# Substitutions in a nanobody against an ABM domain-containing protein

The surface covered by the nanobody was largely helical, mixing leucine, methionine and tyrosine side chains with polar and charged ones, and it took in a few strand residues. It belonged to an ABM domain-containing protein from Alphaproteobacteria. All structures and binding outcomes here were computed from models of the complex, and none was measured.

Target sequence: MYFCLSKVEFESKKSMEVLSSYSDTLAKEKGDELGILMRYRVDISENTGIVVFIYENKKDFEKHYNESIKESIDMLKTQGHWIQLNHGDIKSFTVNNNKIKLDFIDQ

Starting nanobody sequence: QVQLQESGGGLVQAGGSLRLTCALSERAAGAFIYGWFRQPPGKEREFVASLTLFYSVRHYTDSVKGRFTISRDNAENTLYLQMNSLKTEDTAVYYCAALNPGYSVDISDADYWGQGTQVTVSS

Co-folded model of the target and the binder:
């Protein structure tokens, strides 16, 4: 599994609300196609948010990066937003308590 | 002030290809949704294609699916419409559009519009 974290400091509270809400909607629509296993968003202030992505593999991250994330970063910077991207292999993953069910298709 | 400027229109034979270009100003660079619209002769302006930057989501009107491709070059601040397998019914003035962050996520409410470029498809 592969991890990506996007931290964005938005130019305004309004742009954060609009862009984050719309991005949440599009992730539901397109996330499976991009191999996104899990996504969540954290608002850490009125103008700063974090989105975490977990992918099945690095190749799915690279597809998402090349098709969308790279352009999104460049445009966000052009608009005066600050953005930082961190990514890497997941070396440890633990689910405590059986309140989350994970189903895997063996191919 | 012109914030979007189309180019690349012209006369083309049916079955041919054409690529439209939309130059984006720095002020239009706040956009996160881009679109192409067209106005056929004697008709209202209609949606053709849209691109949102997030997850690279593209939408097309049914009549152009599989023939037209919307894309954007970040380095050049340029939006494209690649039009293949052109038909006479594709004859229209083509407009690019850009929507900045605000209350709307509907590209028809775009903040910026180009002045249009004529595409004429001859039989």
């Amino acid at each position: 599994m592969y991890f990506c974290l996007s931290k964005v400091e938005f130019e305004s509270k309004k742009s954060m609300e609009v862009l984050s809400s719309y991005s949440d909607t599009l992730a539901k629509e397109k996330g499976d196609e991009l191999g996104i296993l899990m996504r969540y968003r954290v608002d850490i202030s009125e103008n700063t948010g974090i989105v975490v992505f977990i992918y099945e593999n690095k190749k799915d991250f690279e597809k998402h990066y090349n098709e969308s994330i790279k352009e999104s970063i460049d445009m966000l910077k052009t608009q005066g937003h600050w953005i930082q991207l961190n990514h890497g292999d997941i070396k440890s993953f633990t689910v405590n308590n059986n309140k989350i069910k994970l189903d895997f298709i063996d191919q | 002030q012109v914030q979007l400027q189309e180019s690349g229109g012209g006369l083309v034979q049916a079955g041919g290809s054409l690529r439209l270009t939309c130059a984006l100003s720095e002020r239009a660079a706040g956009a996160f949704i881009y679109g192409w619209f067209r106005q056929p002769p004697g008709k209202e302006r209609e949606f053709v294609a849209s691109l949102t930057l997030f997850y690279s989501v593209r939408h097309y009107t049914d009549s152009v699916k599989g023939r037209f491709t919307i894309s954007r070059d970040n380095a050049e601040n340029t939006l494209y419409l690649q039009m293949n397998s052109l038909k006479t019914e594709d004859t229209a003035v083509y407009y690019c559009a850009a929507l900045n962050p605000g209350y709307s996520v509907d590209i028809s409410d775009a903040d910026y519009w180009g002045q249009g470029t004529q595409v004429t498809v001859s039989s």

Residues are numbered sequentially along each chain, without an antibody numbering scheme. The starting binder reached the target with all three of its variable loops, CDR1, CDR2 and CDR3, and with framework residue Asn74. Each substitution was made on the best design so far and compared with it.

## Valine in place of Phe32

Valine in place of Phe32, in CDR1, was predicted to weaken binding. The phenylalanine had rested against target Leu19 and Tyr22, whereas the valine design could not be placed reliably. Valine is also hydrophobic, but it is short and branches near the backbone, so it may have failed to reach that patch.

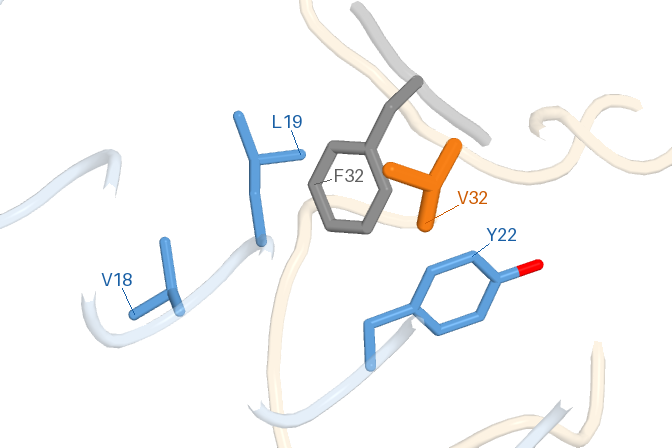
Valine in place of binder Phe32 near target Val18, Leu19 and Tyr22, with the old side chain gray, the new one orange and target residues blue, as in all close-ups. Dashes in these pictures mark polar contacts in a single prediction; the description keeps to bonds found in a majority of the models.

## Glutamate in place of Phe54

With glutamate in place of Phe54, in CDR2, computed binding went down sharply. The ring had lain against target Leu19, Ser23 and Ser72, and no dependable pose emerged without it. Burying a carboxylate among these uncharged residues would probably cost hydration with little in return.

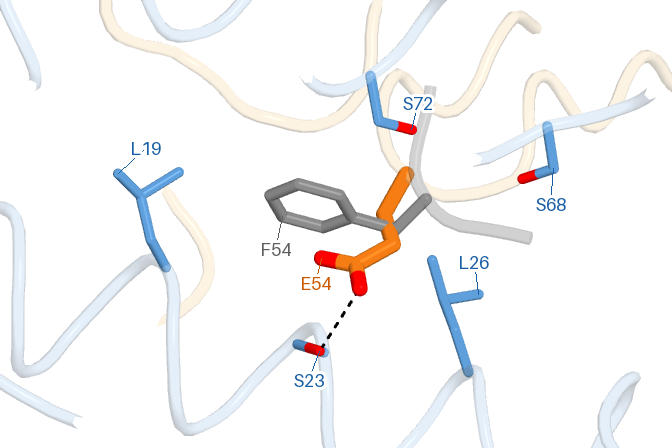
Glutamate in place of binder Phe54, with target Leu19, Ser23, Leu26, Ser68 and Ser72.

## Proline in place of Gly30

Proline in place of Gly30, in CDR1, was predicted to boost binding. The backbone hydrogen bond to target Gln79 survived, and the proline ring added contact with target Thr78. The extra surface may have helped, as may a stiffer loop than glycine allows. This became the best design so far.

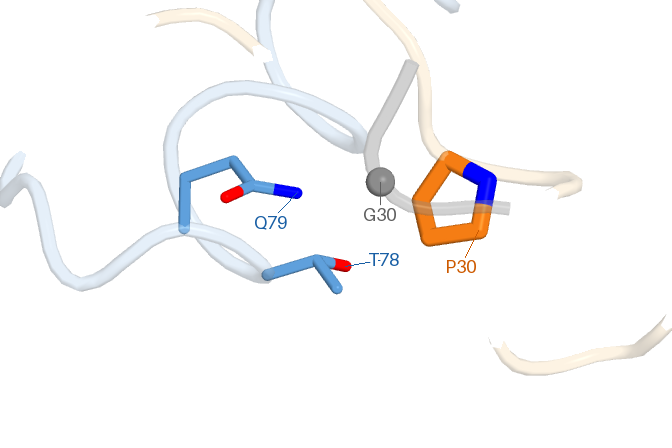
Proline in place of binder Gly30 beside target Thr78 and Gln79, with the old binder laid onto the new pose.

## Histidine in place of Phe54

The design with histidine in place of Phe54 underperformed badly in silico. Phenylalanine now touched target Met75 as well as Leu19, Ser23 and Ser72, but histidine left the binding mode uncertain. Its smaller, more polar ring suggested that aromatic character alone was insufficient here.

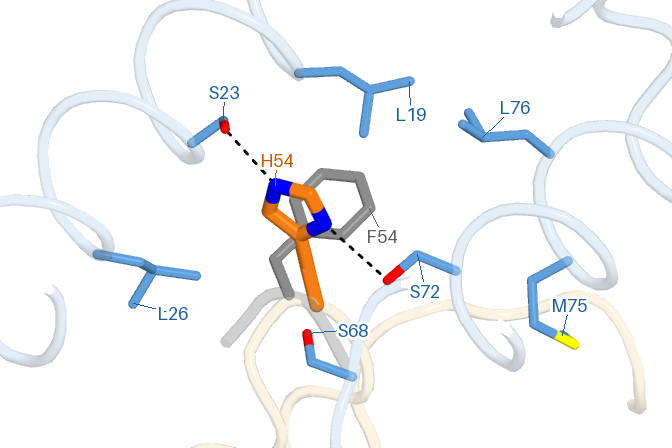
Histidine in place of binder Phe54, with target residues including Leu19, Ser23, Ser72 and Met75.

## Glycine in place of Phe54

Glycine in place of Phe54 was predicted to diminish binding greatly, and the complex could not be modeled with confidence. This removed the side chain that had met target Leu19, Ser23, Ser72 and Met75 without adding a polar group, so the hydrophobic bulk itself probably mattered.

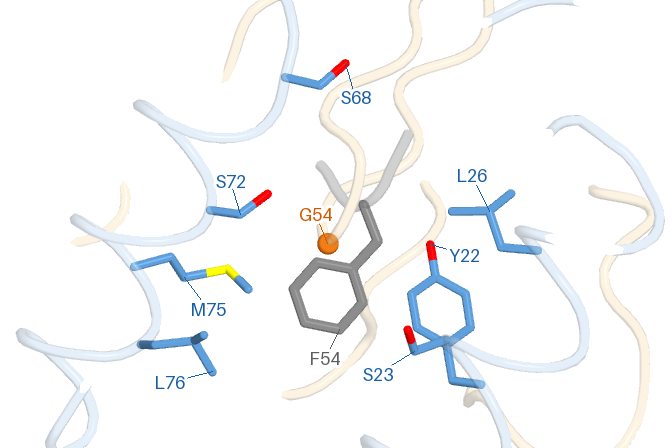
Glycine in place of binder Phe54, with target residues including Ser23, Leu26, Ser72 and Met75.

## Isoleucine in place of Thr52

Computed binding fell steeply with isoleucine in place of Thr52, in CDR2. Threonine had touched target Leu26, a seemingly suitable neighbor for isoleucine, yet the variant had no trustworthy pose. The old contact did not explain this; the larger side chain or the missing hydroxyl may have disturbed the loop.

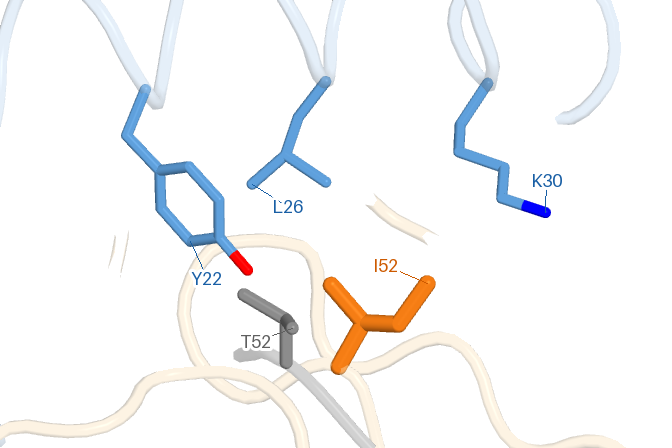
Isoleucine in place of binder Thr52, with target Tyr22, Leu26 and Lys30.

## Tryptophan in place of Pro101

Tryptophan in place of Pro101, in CDR3, left predicted binding about the same. Like proline, it touched target Leu19 and Gln79, but it gave up Met75 and reached Glu11 and Ser15. Binder Phe54 also gained contact with target Leu76. The gains and losses may have canceled, and proline was retained.

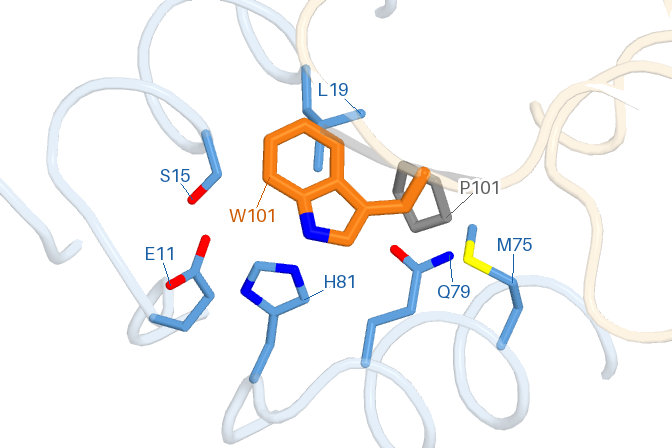
Tryptophan in place of binder Pro101, with target residues including Glu11, Ser15, Leu19, Met75 and Gln79.

## Histidine in place of Val57

With histidine in place of Val57, in CDR2, the nanobody was predicted to bind far more weakly. Valine had nestled against target Leu26 and Lys30, whose long side chain offers nonpolar surface. The histidine design found no convincing placement, perhaps because a larger, polar ring fitted that space poorly.

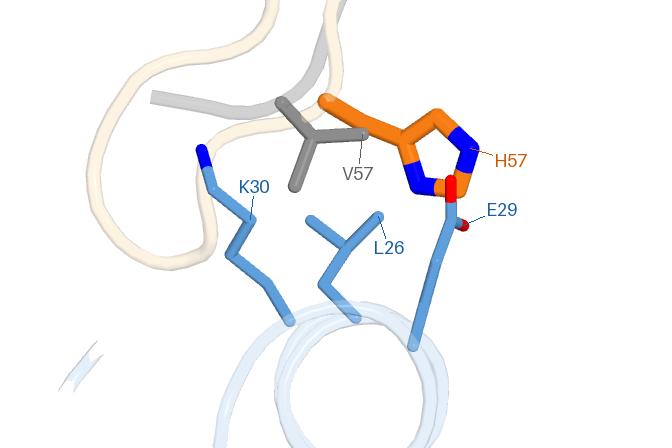
Histidine in place of binder Val57 near target Leu26, Glu29 and Lys30, with the variant laid onto the earlier pose.

## Serine in place of Tyr103

Serine in place of Tyr103, in CDR3, made little difference to computed binding. Tyrosine had leaned on target Lys14, while serine only grazed Lys14 and Val18. The ring therefore appeared to contribute little, though with no gain from the substitution, tyrosine stayed.

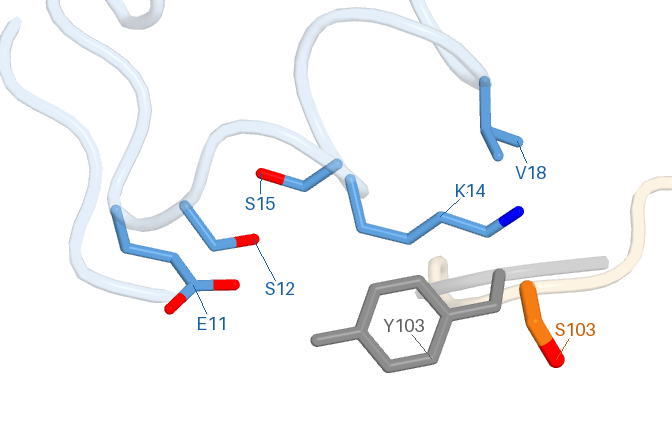
Serine in place of binder Tyr103, with target residues including Lys14, Ser15 and Val18.

## Lysine in place of Tyr55

Lysine in place of Tyr55, in CDR2, was predicted to weaken binding severely. Tyrosine had filled a pocket lined by target Ser23, Leu26, Ala27, Lys30, Leu34, Ile36, Phe53 and His64. It had also hydrogen-bonded to target Arg39, with backbone bonds to Lys30 and Ser68. Lysine yielded no reliable complex, plausibly because it replaced both ring and hydroxyl with a flexible, positive side chain near an arginine.

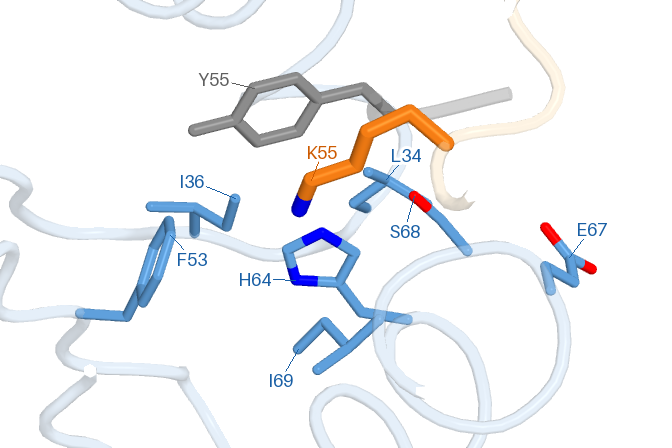
Lysine in place of binder Tyr55 near target Leu34, Ile36, Phe53 and His64, with the variant laid onto the earlier pose.

## Threonine in place of Leu53

The design with threonine in place of Leu53, in CDR2, outperformed the best design so far in silico. Both residues touched target Glu71 and made a backbone hydrogen bond to Ser68, but threonine met Ser72 where leucine had met Met75. A smaller, polar side chain may have suited these serine and glutamate neighbors.

CDR1 contacts shifted too. Binder Pro30 left target Thr78 and Gln79 for Glu71, Asp74 and Met75, and binder Ile33 lost target Tyr22, so the benefit may have been partly indirect. Thr53 was carried forward with Pro30.

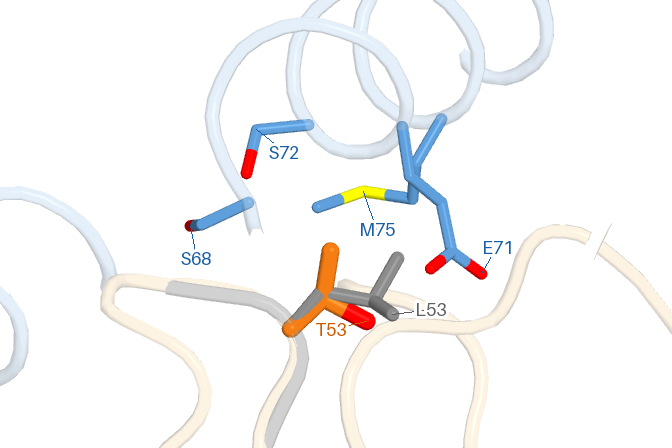
Threonine in place of binder Leu53, with target Ser68, Glu71, Ser72 and Met75.

## Aspartate in place of Phe54

Computed binding dropped heavily with aspartate in place of Phe54, and the pose became uncertain. The ring had been touching target Leu19, Ser23, Ser72, Met75 and Leu76. Together with glutamate, histidine and glycine, this short, charged replacement pointed to a need for a large nonpolar side chain.

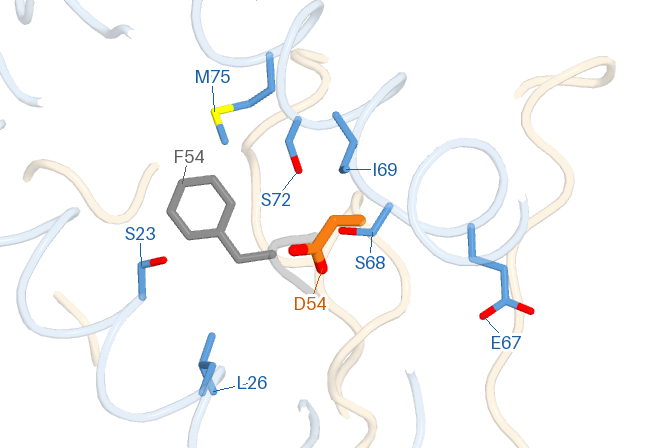
Aspartate in place of binder Phe54 near target Ser23, Leu26, Ser72 and Met75, with the variant laid onto the earlier pose.

## Histidine in place of Pro30

Histidine in place of Pro30 performed about equally in silico. It touched target Thr78, whereas proline had covered Glu71, Asp74 and Met75. Binder Ile33 regained target Tyr22 and binder Thr53 gained contacts, while binder Tyr34 and Arg72 lost target Glu71 and binder Phe54 lost target Leu19. Proline was kept, but its rigidity did not seem essential.

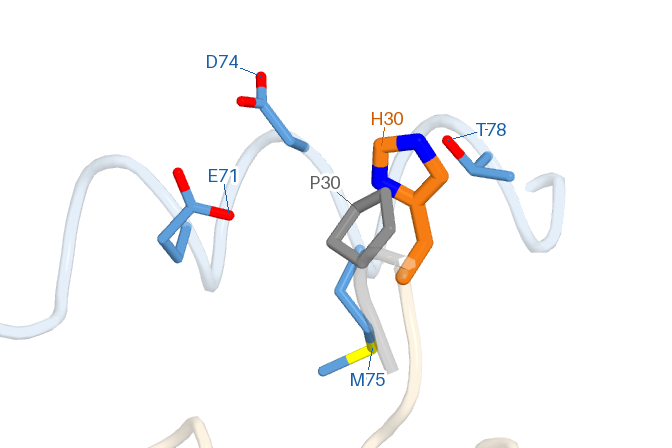
Histidine in place of binder Pro30, with target Glu71, Asp74, Met75 and Thr78.

## Isoleucine in place of Ala31

Isoleucine in place of Ala31, in CDR1, was predicted to diminish binding drastically. Alanine had only brushed target Glu71 and Met75, yet the isoleucine design could not be positioned reliably. Such faint contacts did not account for the drop, though a bulky, branched side chain might have crowded the loop.

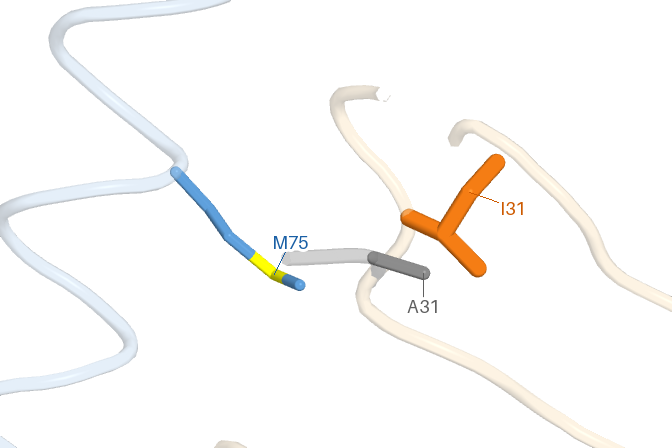
Isoleucine in place of binder Ala31, with target Met75.

## Phenylalanine in place of Tyr55

With phenylalanine in place of Tyr55, the design was predicted to bind more weakly. The ring stayed in the pocket, but the hydrogen bond to target Arg39 disappeared along with the hydroxyl. Contacts with target Ser23 and Ile36 and the backbone bond to Lys30 were also lost, amid smaller changes elsewhere. Set beside the lysine result, this suggested that the ring seated the residue and the hydroxyl improved its hold.

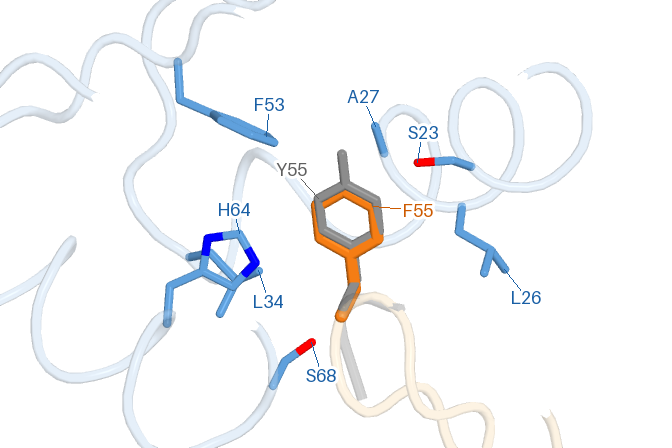
Phenylalanine in place of binder Tyr55, with target residues including Leu26, Leu34, Phe53 and His64.

## Leucine in place of Phe32

Leucine in place of Phe32 was predicted to strengthen binding. It touched target Leu19, Tyr22 and Met75, just as phenylalanine had. Elsewhere, binder Ile33 regained target Tyr22 and binder Thr53 reached target Met75, while binder Tyr55 lost target Ile36 and binder Arg72 lost its packing against target Glu71. Leucine may have offered the reach that valine lacked, with an easier fit than a flat ring. It joined Pro30 and Thr53 in the best design so far.

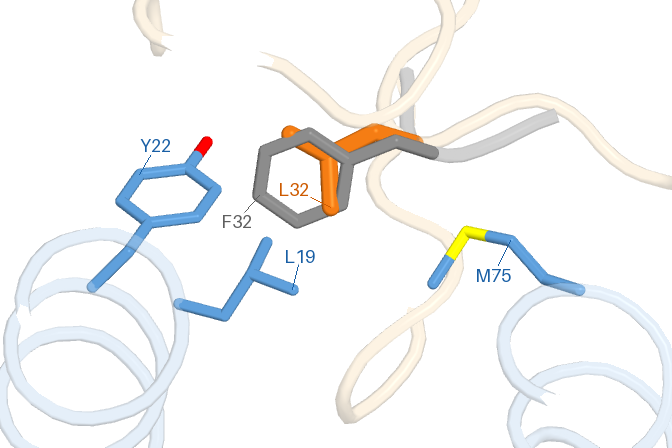
Leucine in place of binder Phe32, with target Leu19, Tyr22 and Met75.

## Asparagine in place of Arg58

Computed binding went down with asparagine in place of Arg58, in CDR2. Arginine had sat close to the similarly charged target Lys30, so removing its charge might have been expected to help. Asparagine only skimmed target Glu29, and binder Thr53 lost target Met75. These changes did not clearly explain the result, and arginine stayed.

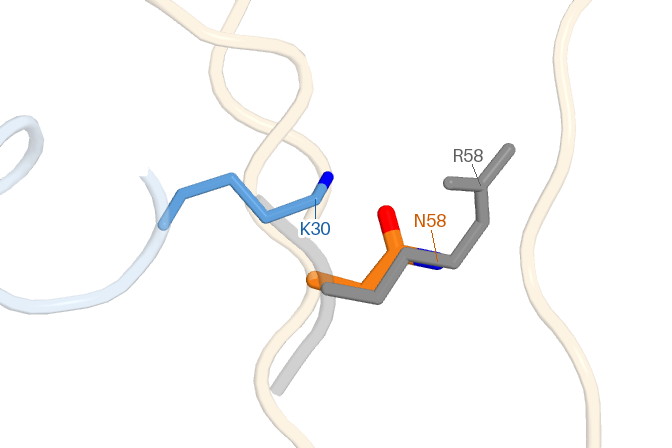
Asparagine in place of binder Arg58, with target Lys30.

## The best design overall

The best design carried proline in place of Gly30, leucine in place of Phe32 and threonine in place of Leu53. It was predicted to bind far more tightly than the starting nanobody, and its interface was modeled with confidence.

Final sequence: QVQLQESGGGLVQAGGSLRLTCALSERAAPALIYGWFRQPPGKEREFVASLTTFYSVRHYTDSVKGRFTISRDNAENTLYLQMNSLKTEDTAVYYCAALNPGYSVDISDADYWGQGTQVTVSS

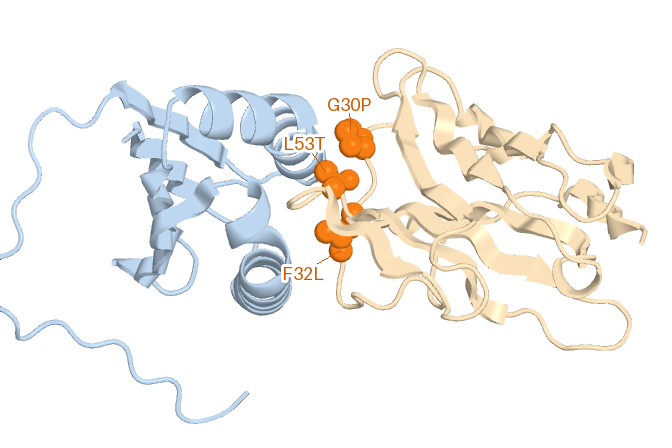
The whole final complex, with the target pale blue, the binder pale orange and side chains that differ from the start as orange spheres.

## What the predictions favored on this target

The predictions favored an interface anchored by CDR2. Binder position 54 called for a large nonpolar ring against target Leu19, Leu26, Met75 and Leu76. Position 55 did best with tyrosine, which filled the neighboring pocket and hydrogen-bonded to target Arg39. Compact residues suited the flanks: threonine at binder positions 52 and 53, and valine at 57.

In CDR1, the models preferred leucine at position 32, against target Leu19, Tyr22 and Met75. They also preferred alanine to isoleucine at 31 and proline to glycine at 30, where histidine did about as well. CDR3 positions 101 and 103 each tolerated a very different side chain. The final model included untested polar links from binder His59 to target Glu29, and from binder Arg72 and Asn74 to target Glu71.

The predictions argued against charge at binder positions 54 and 55, histidine or glycine at 54, and losing the hydroxyl at 55. They also disfavored the bulkier replacements tried at 31, 52 and 57, valine at 32, and asparagine at 58, even though it removed an apparent charge conflict.